Researcher: The target is D-aminoacyl-tRNA deacylase: MFICDFRLLAILQRVLSASVTVDKEVVSSIGKGILVLAAMAPGDTEKEADSLAKKIVKLKLWDDDNGGRWKHSVQDIGGEILCVSQFTLLASTKKGNKPDFHGAMGGDEAKKLYQYFFQKVQQGYQAEKVKDGVFQAMMQVALVNDGPVTLEVTANPPPPPQPPSTNGGASS

The starting design is a 77-residue minibinder: DNTKPRRIVMDVPYLDADGDIKEMEFVAEMSADELAAYLARLARGSDSEGERSLARIALFQLPFALNGPEATHVVPN

The predicted pose of the binder on its target:
Amino acid sequence: MFICDFRLLAILQRVLSASVTVDKEVVSSIGKGILVLAAMAPGDTEKEADSLAKKIVKLKLWDDDNGGRWKHSVQDIGGEILCVSQFTLLASTKKGNKPDFHGAMGGDEAKKLYQYFFQKVQQGYQAEKVKDGVFQAMMQVALVNDGPVTLEVTANPPPPPQPPSTNGGASS
Amino acid sequence: DNTKPRRIVMDVPYLDADGDIKEMEFVAEMSADELAAYLARLARGSDSEGERSLARIALFQLPFALNGPEATHVVPN
Repeated sequence: MFICDFRLLAILQRVLSASVTVDKEVVSSIGKGILVLAAMAPGDTEKEADSLAKKIVKLKLWDDDNGGRWKHSVQDIGGEILCVSQFTLLASTKKGNKPDFHGAMGGDEAKKLYQYFFQKVQQGYQAEKVKDGVFQAMMQVALVNDGPVTLEVTANPPPPPQPPSTNGGASS
Repeated sequence: DNTKPRRIVMDVPYLDADGDIKEMEFVAEMSADELAAYLARLARGSDSEGERSLARIALFQLPFALNGPEATHVVPN
């Protein structure tokens, strides 16, 4: 039986702008919108990708004109979405001091599922407003945060995070 | 100077179980390097998925608390 903490995972950052540079050339850029850092886990299927893509497009990360918080989606503001693949989100060190990437999907399988996910974000929104990086390239992803607002989104969400018992619990 | 203790405050938004956005104030009194190392250890090593998730979010936001809204990620894929 698997102890399953594997799931399709995205980190979302609300941005005023973002861009992808490979070998000192900008290959894609967006203005106001969402930067999506996505990781494909073993056992993820197209159903998980569908669910995640829908959530990203519908998530209300912007306030309305009257100061009401969390009222408008990226669609409501006419924003853009930049998607990149980021497998290091699934690293684990449970069995030692070395990072363990066994929670990450294999290269070819991950590419196919990531491309399916990207296409579903395009289909759920507008193709011309959804930009991609370069899969398996070394990328520099530059952004200007709007907030900041950073969220972790999964197809099958875990229980909500519990805060540390005190703020600053990392201090001596 | 990222090696000197300082007070670091950031509001860390997250999704609750119902899909609603909540915010948590995170306050630490330590150097930025110490806080980054602590959050990285939690993100990789905690037995709690919720704590790993919160640590990842806080780690992603830490540069903005220290340096303003601009950042660059290096993505090996």

Where do they meet?

Modeller: Binder strand 3 pairs with the target backbone along M139, V141 and L143. Binder helix 2 lies across target I11, T150 and E152, while binder strands 1 and 2 cover target W70 and L151. All structures and binding effects here come from computed models of the complex, not measurements.

Researcher: What does the binder mutation P69K do?

Modeller: It is expected to reduce affinity. Proline, in the loop before strand 3, rests against target V144 and N145. Lysine hydrogen-bonds to N145 through its backbone but gives up that packing.

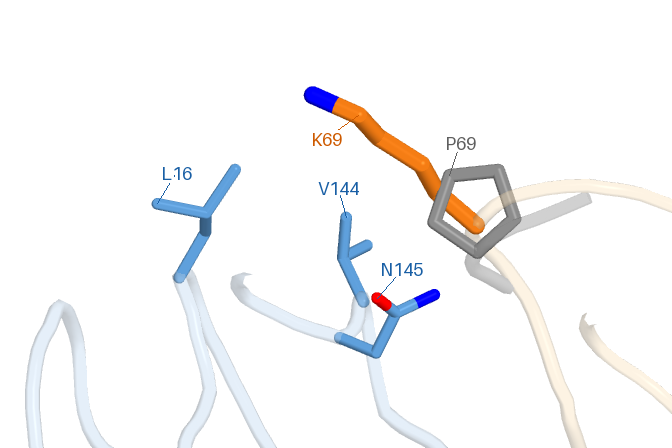
P69K beside target V144 and N145, with the old side chain gray, the new orange and target residues blue. The close-ups each come from a single predicted structure, whose polar contacts are dashed; some don't hold up in repeat predictions, and the text doesn't count them.

Researcher: And I57Y?

Modeller: That scores below the start. Isoleucine on helix 2 fits against target T150 and E152. With tyrosine the complex cannot be placed reliably, so crowding by the ring is only a guess.

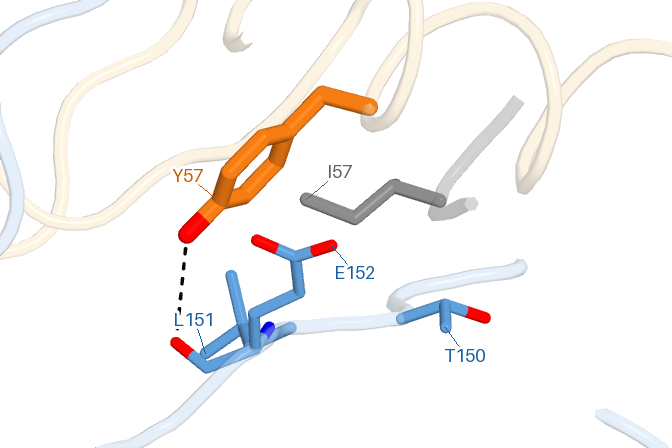
I57Y with target T150, L151 and E152.

Researcher: What about P69A?

Modeller: The calculation disfavors it. Like lysine, alanine keeps backbone bonding to target N145 but loses proline's packing. Both results suggest that the ring contributes fit or loop rigidity.

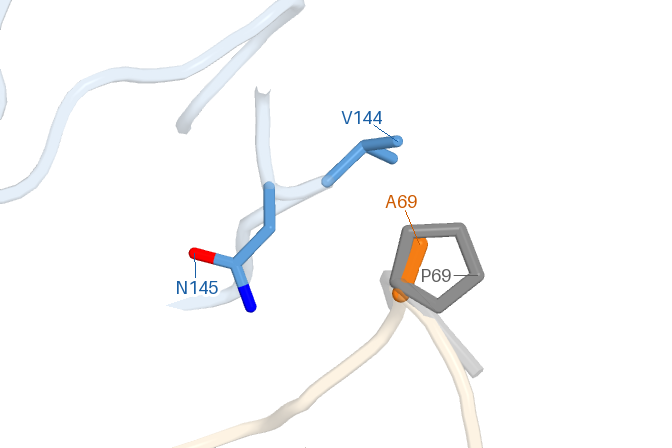
P69A near target V144 and N145.

Researcher: How does F64A fare?

Modeller: It is expected to enhance affinity and becomes the reference, the design that subsequent candidates build on and are compared with. This helix 2 position leaves target N145 but still touches P148, and binder F26 and L54 gain contact with target P164. Removing bulk may let the binder settle differently.

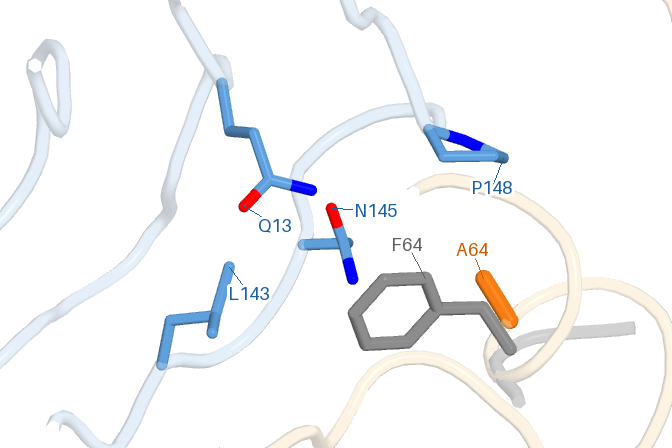
F64A with target N145 and P148.

Researcher: What of Y14F+R44E+H73Q+V75N?

Modeller: The combination is predicted to be harmful. Binder positions 14 and 44 release target P161 and T93, respectively. Strand 3 stays paired, and its new asparagine bonds to the backbone of target S85, but glutamine lacks histidine's hydrogen bond to target Q13 and its packing against L37 and L143. No single mutation can be blamed.

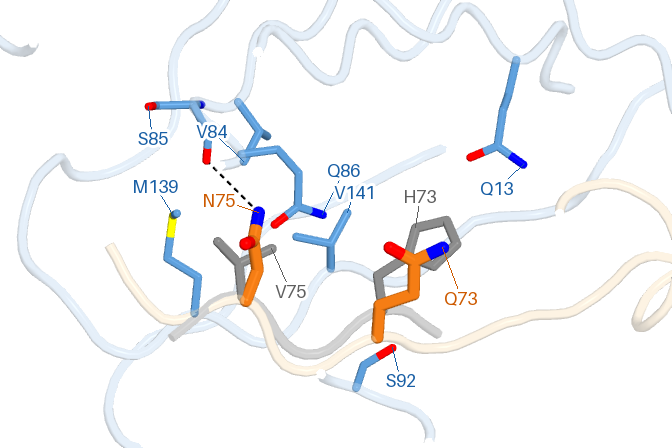
V75N and H73Q among target Q13, S85, M139 and V141.

Researcher: Does T72F matter?

Modeller: It scores level with the reference, which stays. Either side chain on strand 3 only grazes target residues 140 to 143, so the ring apparently finds little to grip.

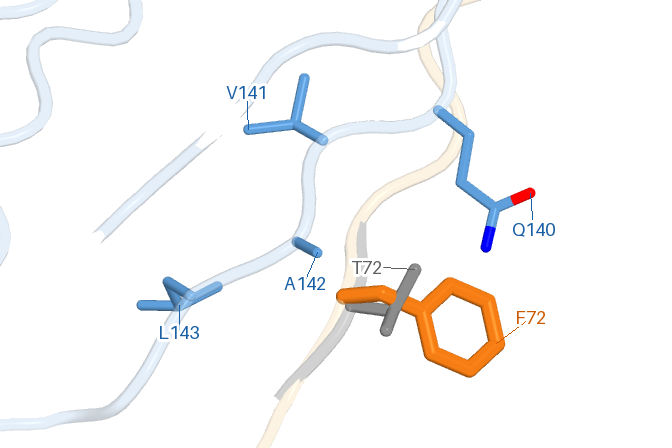
T72F alongside target Q140 to L143.

Researcher: And E49P?

Modeller: It is predicted to be harmless, but is not kept. Glutamate on helix 2 touches target P158 and sits near the likewise negative E152. Proline removes that charge and touches target P159 instead, with no net benefit.

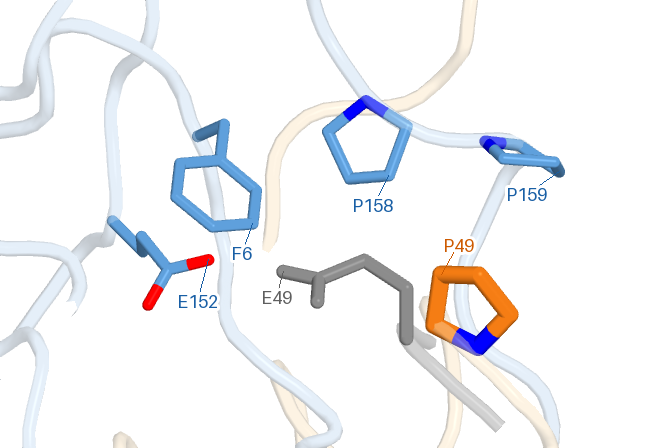
E49P near target E152, P158 and P159.

Researcher: What happens with Y14N+E23Q+R56A+Q61P?

Modeller: It is predicted to impair binding severely, and no trustworthy arrangement emerges. The original residues supply packing against target P161, salt bridges to R69 and E152, and a hydrogen bond to T150. Proline might also distort helix 2, but these effects cannot be separated.

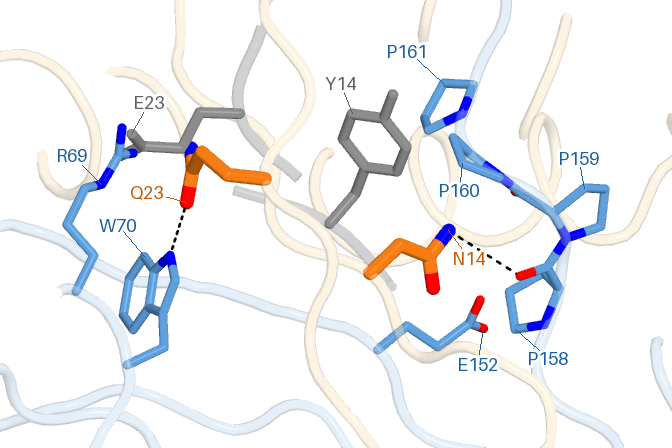
Y14N and E23Q with target R69, W70 and P161.

Researcher: How about F60H?

Modeller: Expected affinity is about unchanged, so phenylalanine stays. From helix 2 it contacts target I11, L37, L89 and T150. Histidine keeps I11 and makes a backbone hydrogen bond to target Q13, perhaps offsetting the lost nonpolar contact.

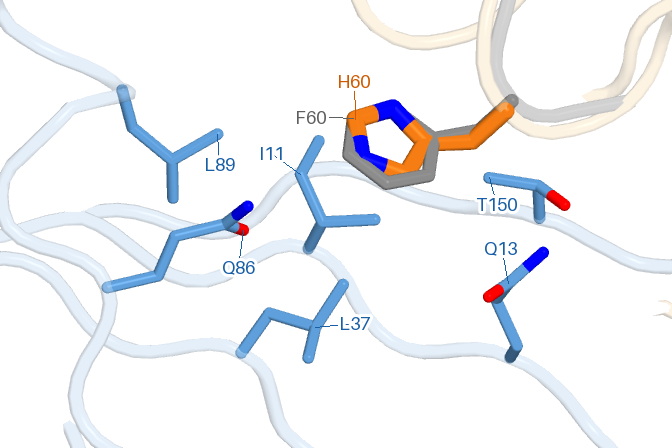
F60H among target I11, Q13, L37 and L89.

Researcher: And E49N?

Modeller: The calculation is indifferent, and the reference stands. Asparagine removes the negative charge near target E152 but forms no lasting contact, suggesting that the repulsion costs little.

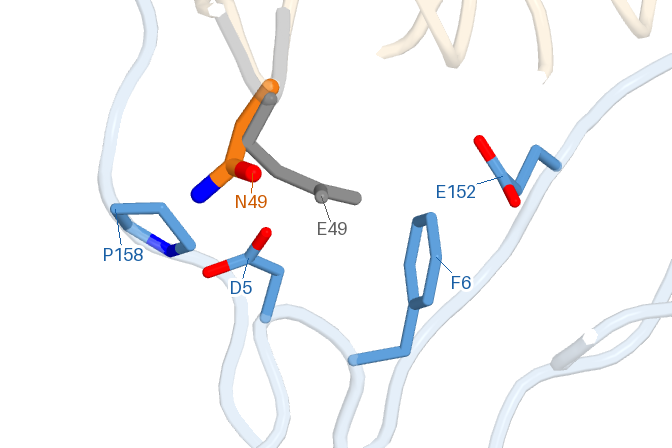
E49N near target E152 and P158.

Researcher: What does L35M+G50I+F60E+E70K give?

Modeller: This candidate scores far below the reference and has no dependable pose. Binder L35 had no steady contact, and G50 and E70 only brushed the target. Placing a charge against nonpolar target I11 and L37 makes F60E a plausible cause, though the others could contribute.

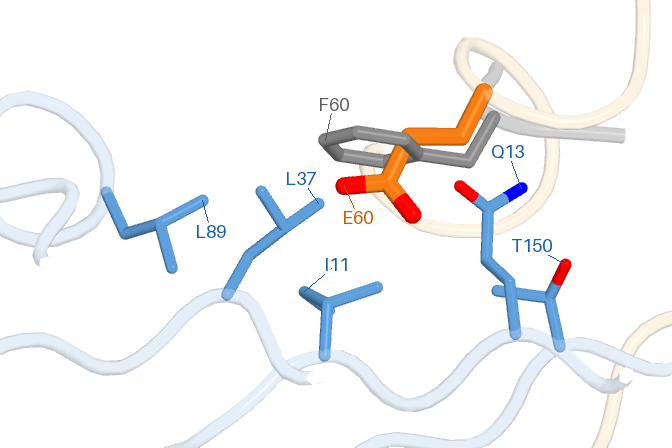
F60E laid onto the earlier design's pose, beside target I11, L37 and L89.

Researcher: And E23D+V27I+L35F+A64Q?

Modeller: Together they are expected to reduce affinity. Aspartate preserves the salt bridge to target R69, and binder positions 27 and 35 remain peripheral. Glutamine hydrogen-bonds to target Q13 and N145, yet binder F60 loses target L37 and L89. That fits a preference for a small residue at 64 without isolating it.

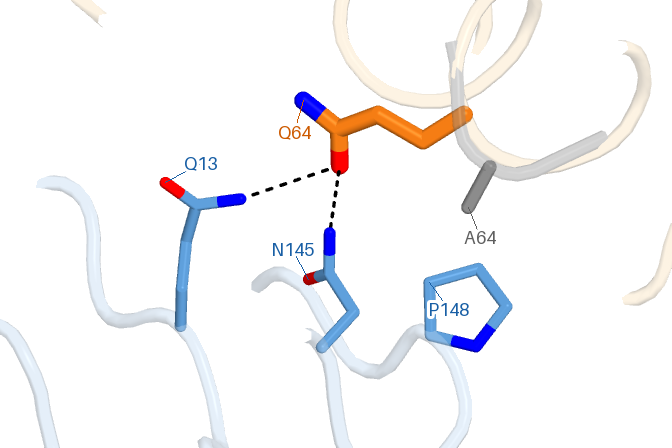
A64Q with target Q13, N145 and P148.

Researcher: What about F60A?

Modeller: It is predicted to be harmful. Alanine scarcely reaches target I11 and T150 and loses L37 and L89. Since histidine is tolerated, this patch seems to need a ring's bulk.

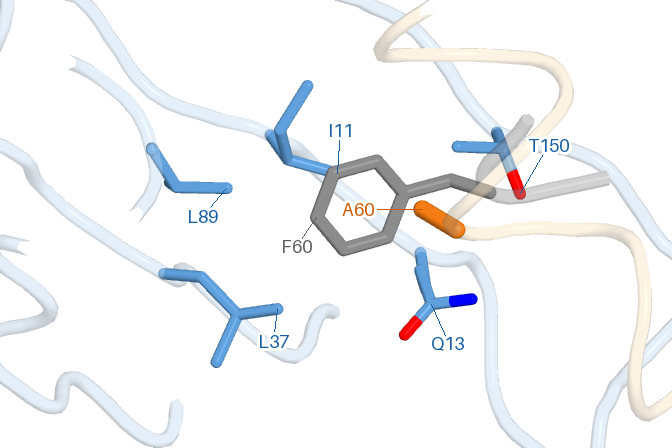
F60A facing target I11, L37, L89 and T150.

Researcher: How does P13L do?

Modeller: It is strongly favored by the calculation and joins F64A in the reference. Leucine on strand 1 keeps proline's contacts with target V149 and L151 and also reaches W70. Fuller burial of this hydrophobic patch probably explains the gain.

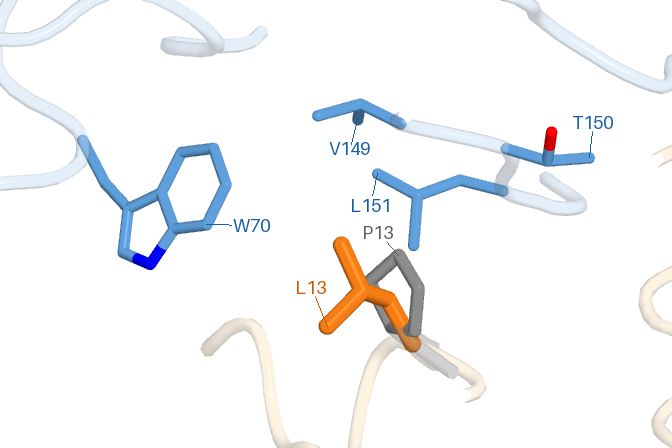
P13L with target W70, V149 and L151.

Researcher: And V75F?

Modeller: It is predicted to be harmless, though not carried forward. The strand 3 backbone bond to target M139 persists, while side-chain packing moves from M139 to target L37, Q86 and V141. Binder H73 loses target L37, so the changes may cancel.

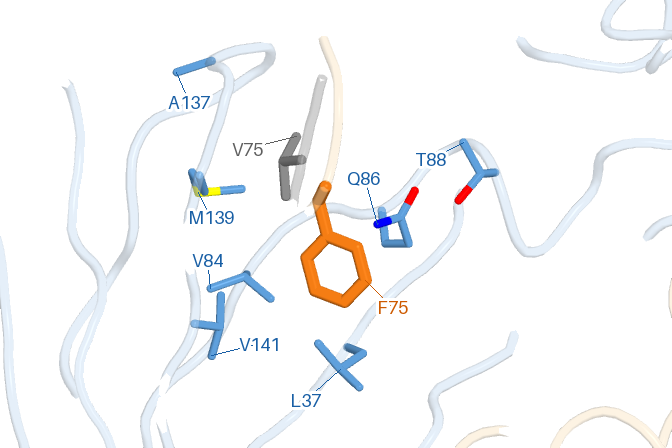
V75F among target L37, Q86, M139 and V141.

Researcher: What does I21L do?

Modeller: It scores below the reference. Both isomers on strand 2 lie against target W70 and L151, so the contacts leave the drop unexplained.

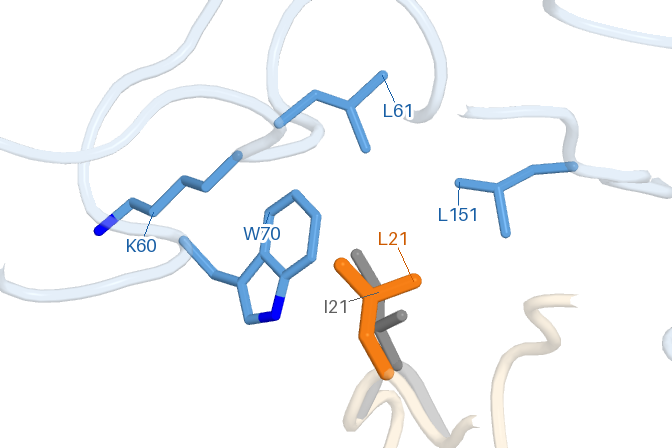
I21L beside target W70 and L151.

Researcher: And E49Y?

Modeller: Predicted affinity hardly moves, and glutamate stays. Tyrosine replaces the repulsion with a hydrogen bond to target E152 and leans on P158. An attractive new contact evidently need not improve the whole interface.

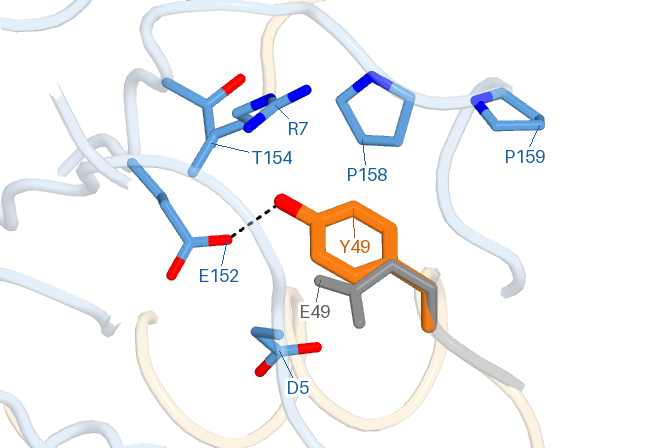
E49Y with target E152 and P158.

Researcher: What about E34D+A58I+V74R+P76D?

Modeller: That set is predicted to improve binding and becomes the reference. Isoleucine on helix 2 reaches target P164, where alanine had no stable contact. Binder position 34 still has no steady partner, 74 and 76 only skim the target, and binder N77 gains hydrogen bonds to the backbone of target Q136 and A137. The credit belongs to the group.

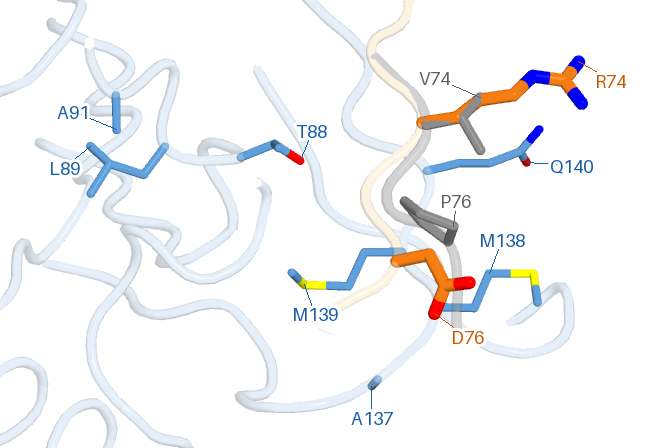
P76D and V74R near target A137, M138, M139 and Q140.

Researcher: Which design is best overall?

Modeller: P13L+E34D+A58I+F64A+V74R+P76D, which scores far above the start: DNTKPRRIVMDVLYLDADGDIKEMEFVAEMSADDLAAYLARLARGSDSEGERSLARIILFQLPAALNGPEATHRVDN

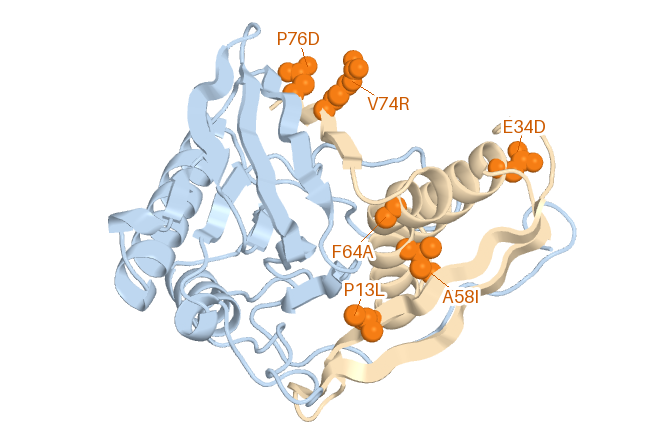
The final complex, with the target pale blue, the binder pale orange and side chains that differ from the start as orange spheres.

Researcher: So what does this target want from a binder?

Modeller: The predictions favor well-fitted nonpolar side chains: leucine at binder 13 and isoleucine at 21 against target W70 and L151, isoleucine at 57 over target T150, and a ring at 60 by target I11. They prefer alanine at binder 64 and proline at 69, leading into a strand paired with the target backbone. Binder E23, R56, Q61 and H73 supply salt bridges and hydrogen bonds that look worth keeping, although they change only in groups. Binder 49 tolerates varied residues, and 72 and 75 accept phenylalanine without gain. The calculations argue against replacing that proline, shrinking 60 to alanine, or putting leucine at 21 or tyrosine at 57, and, less certainly, against bulk at 64 or a negative charge at 60.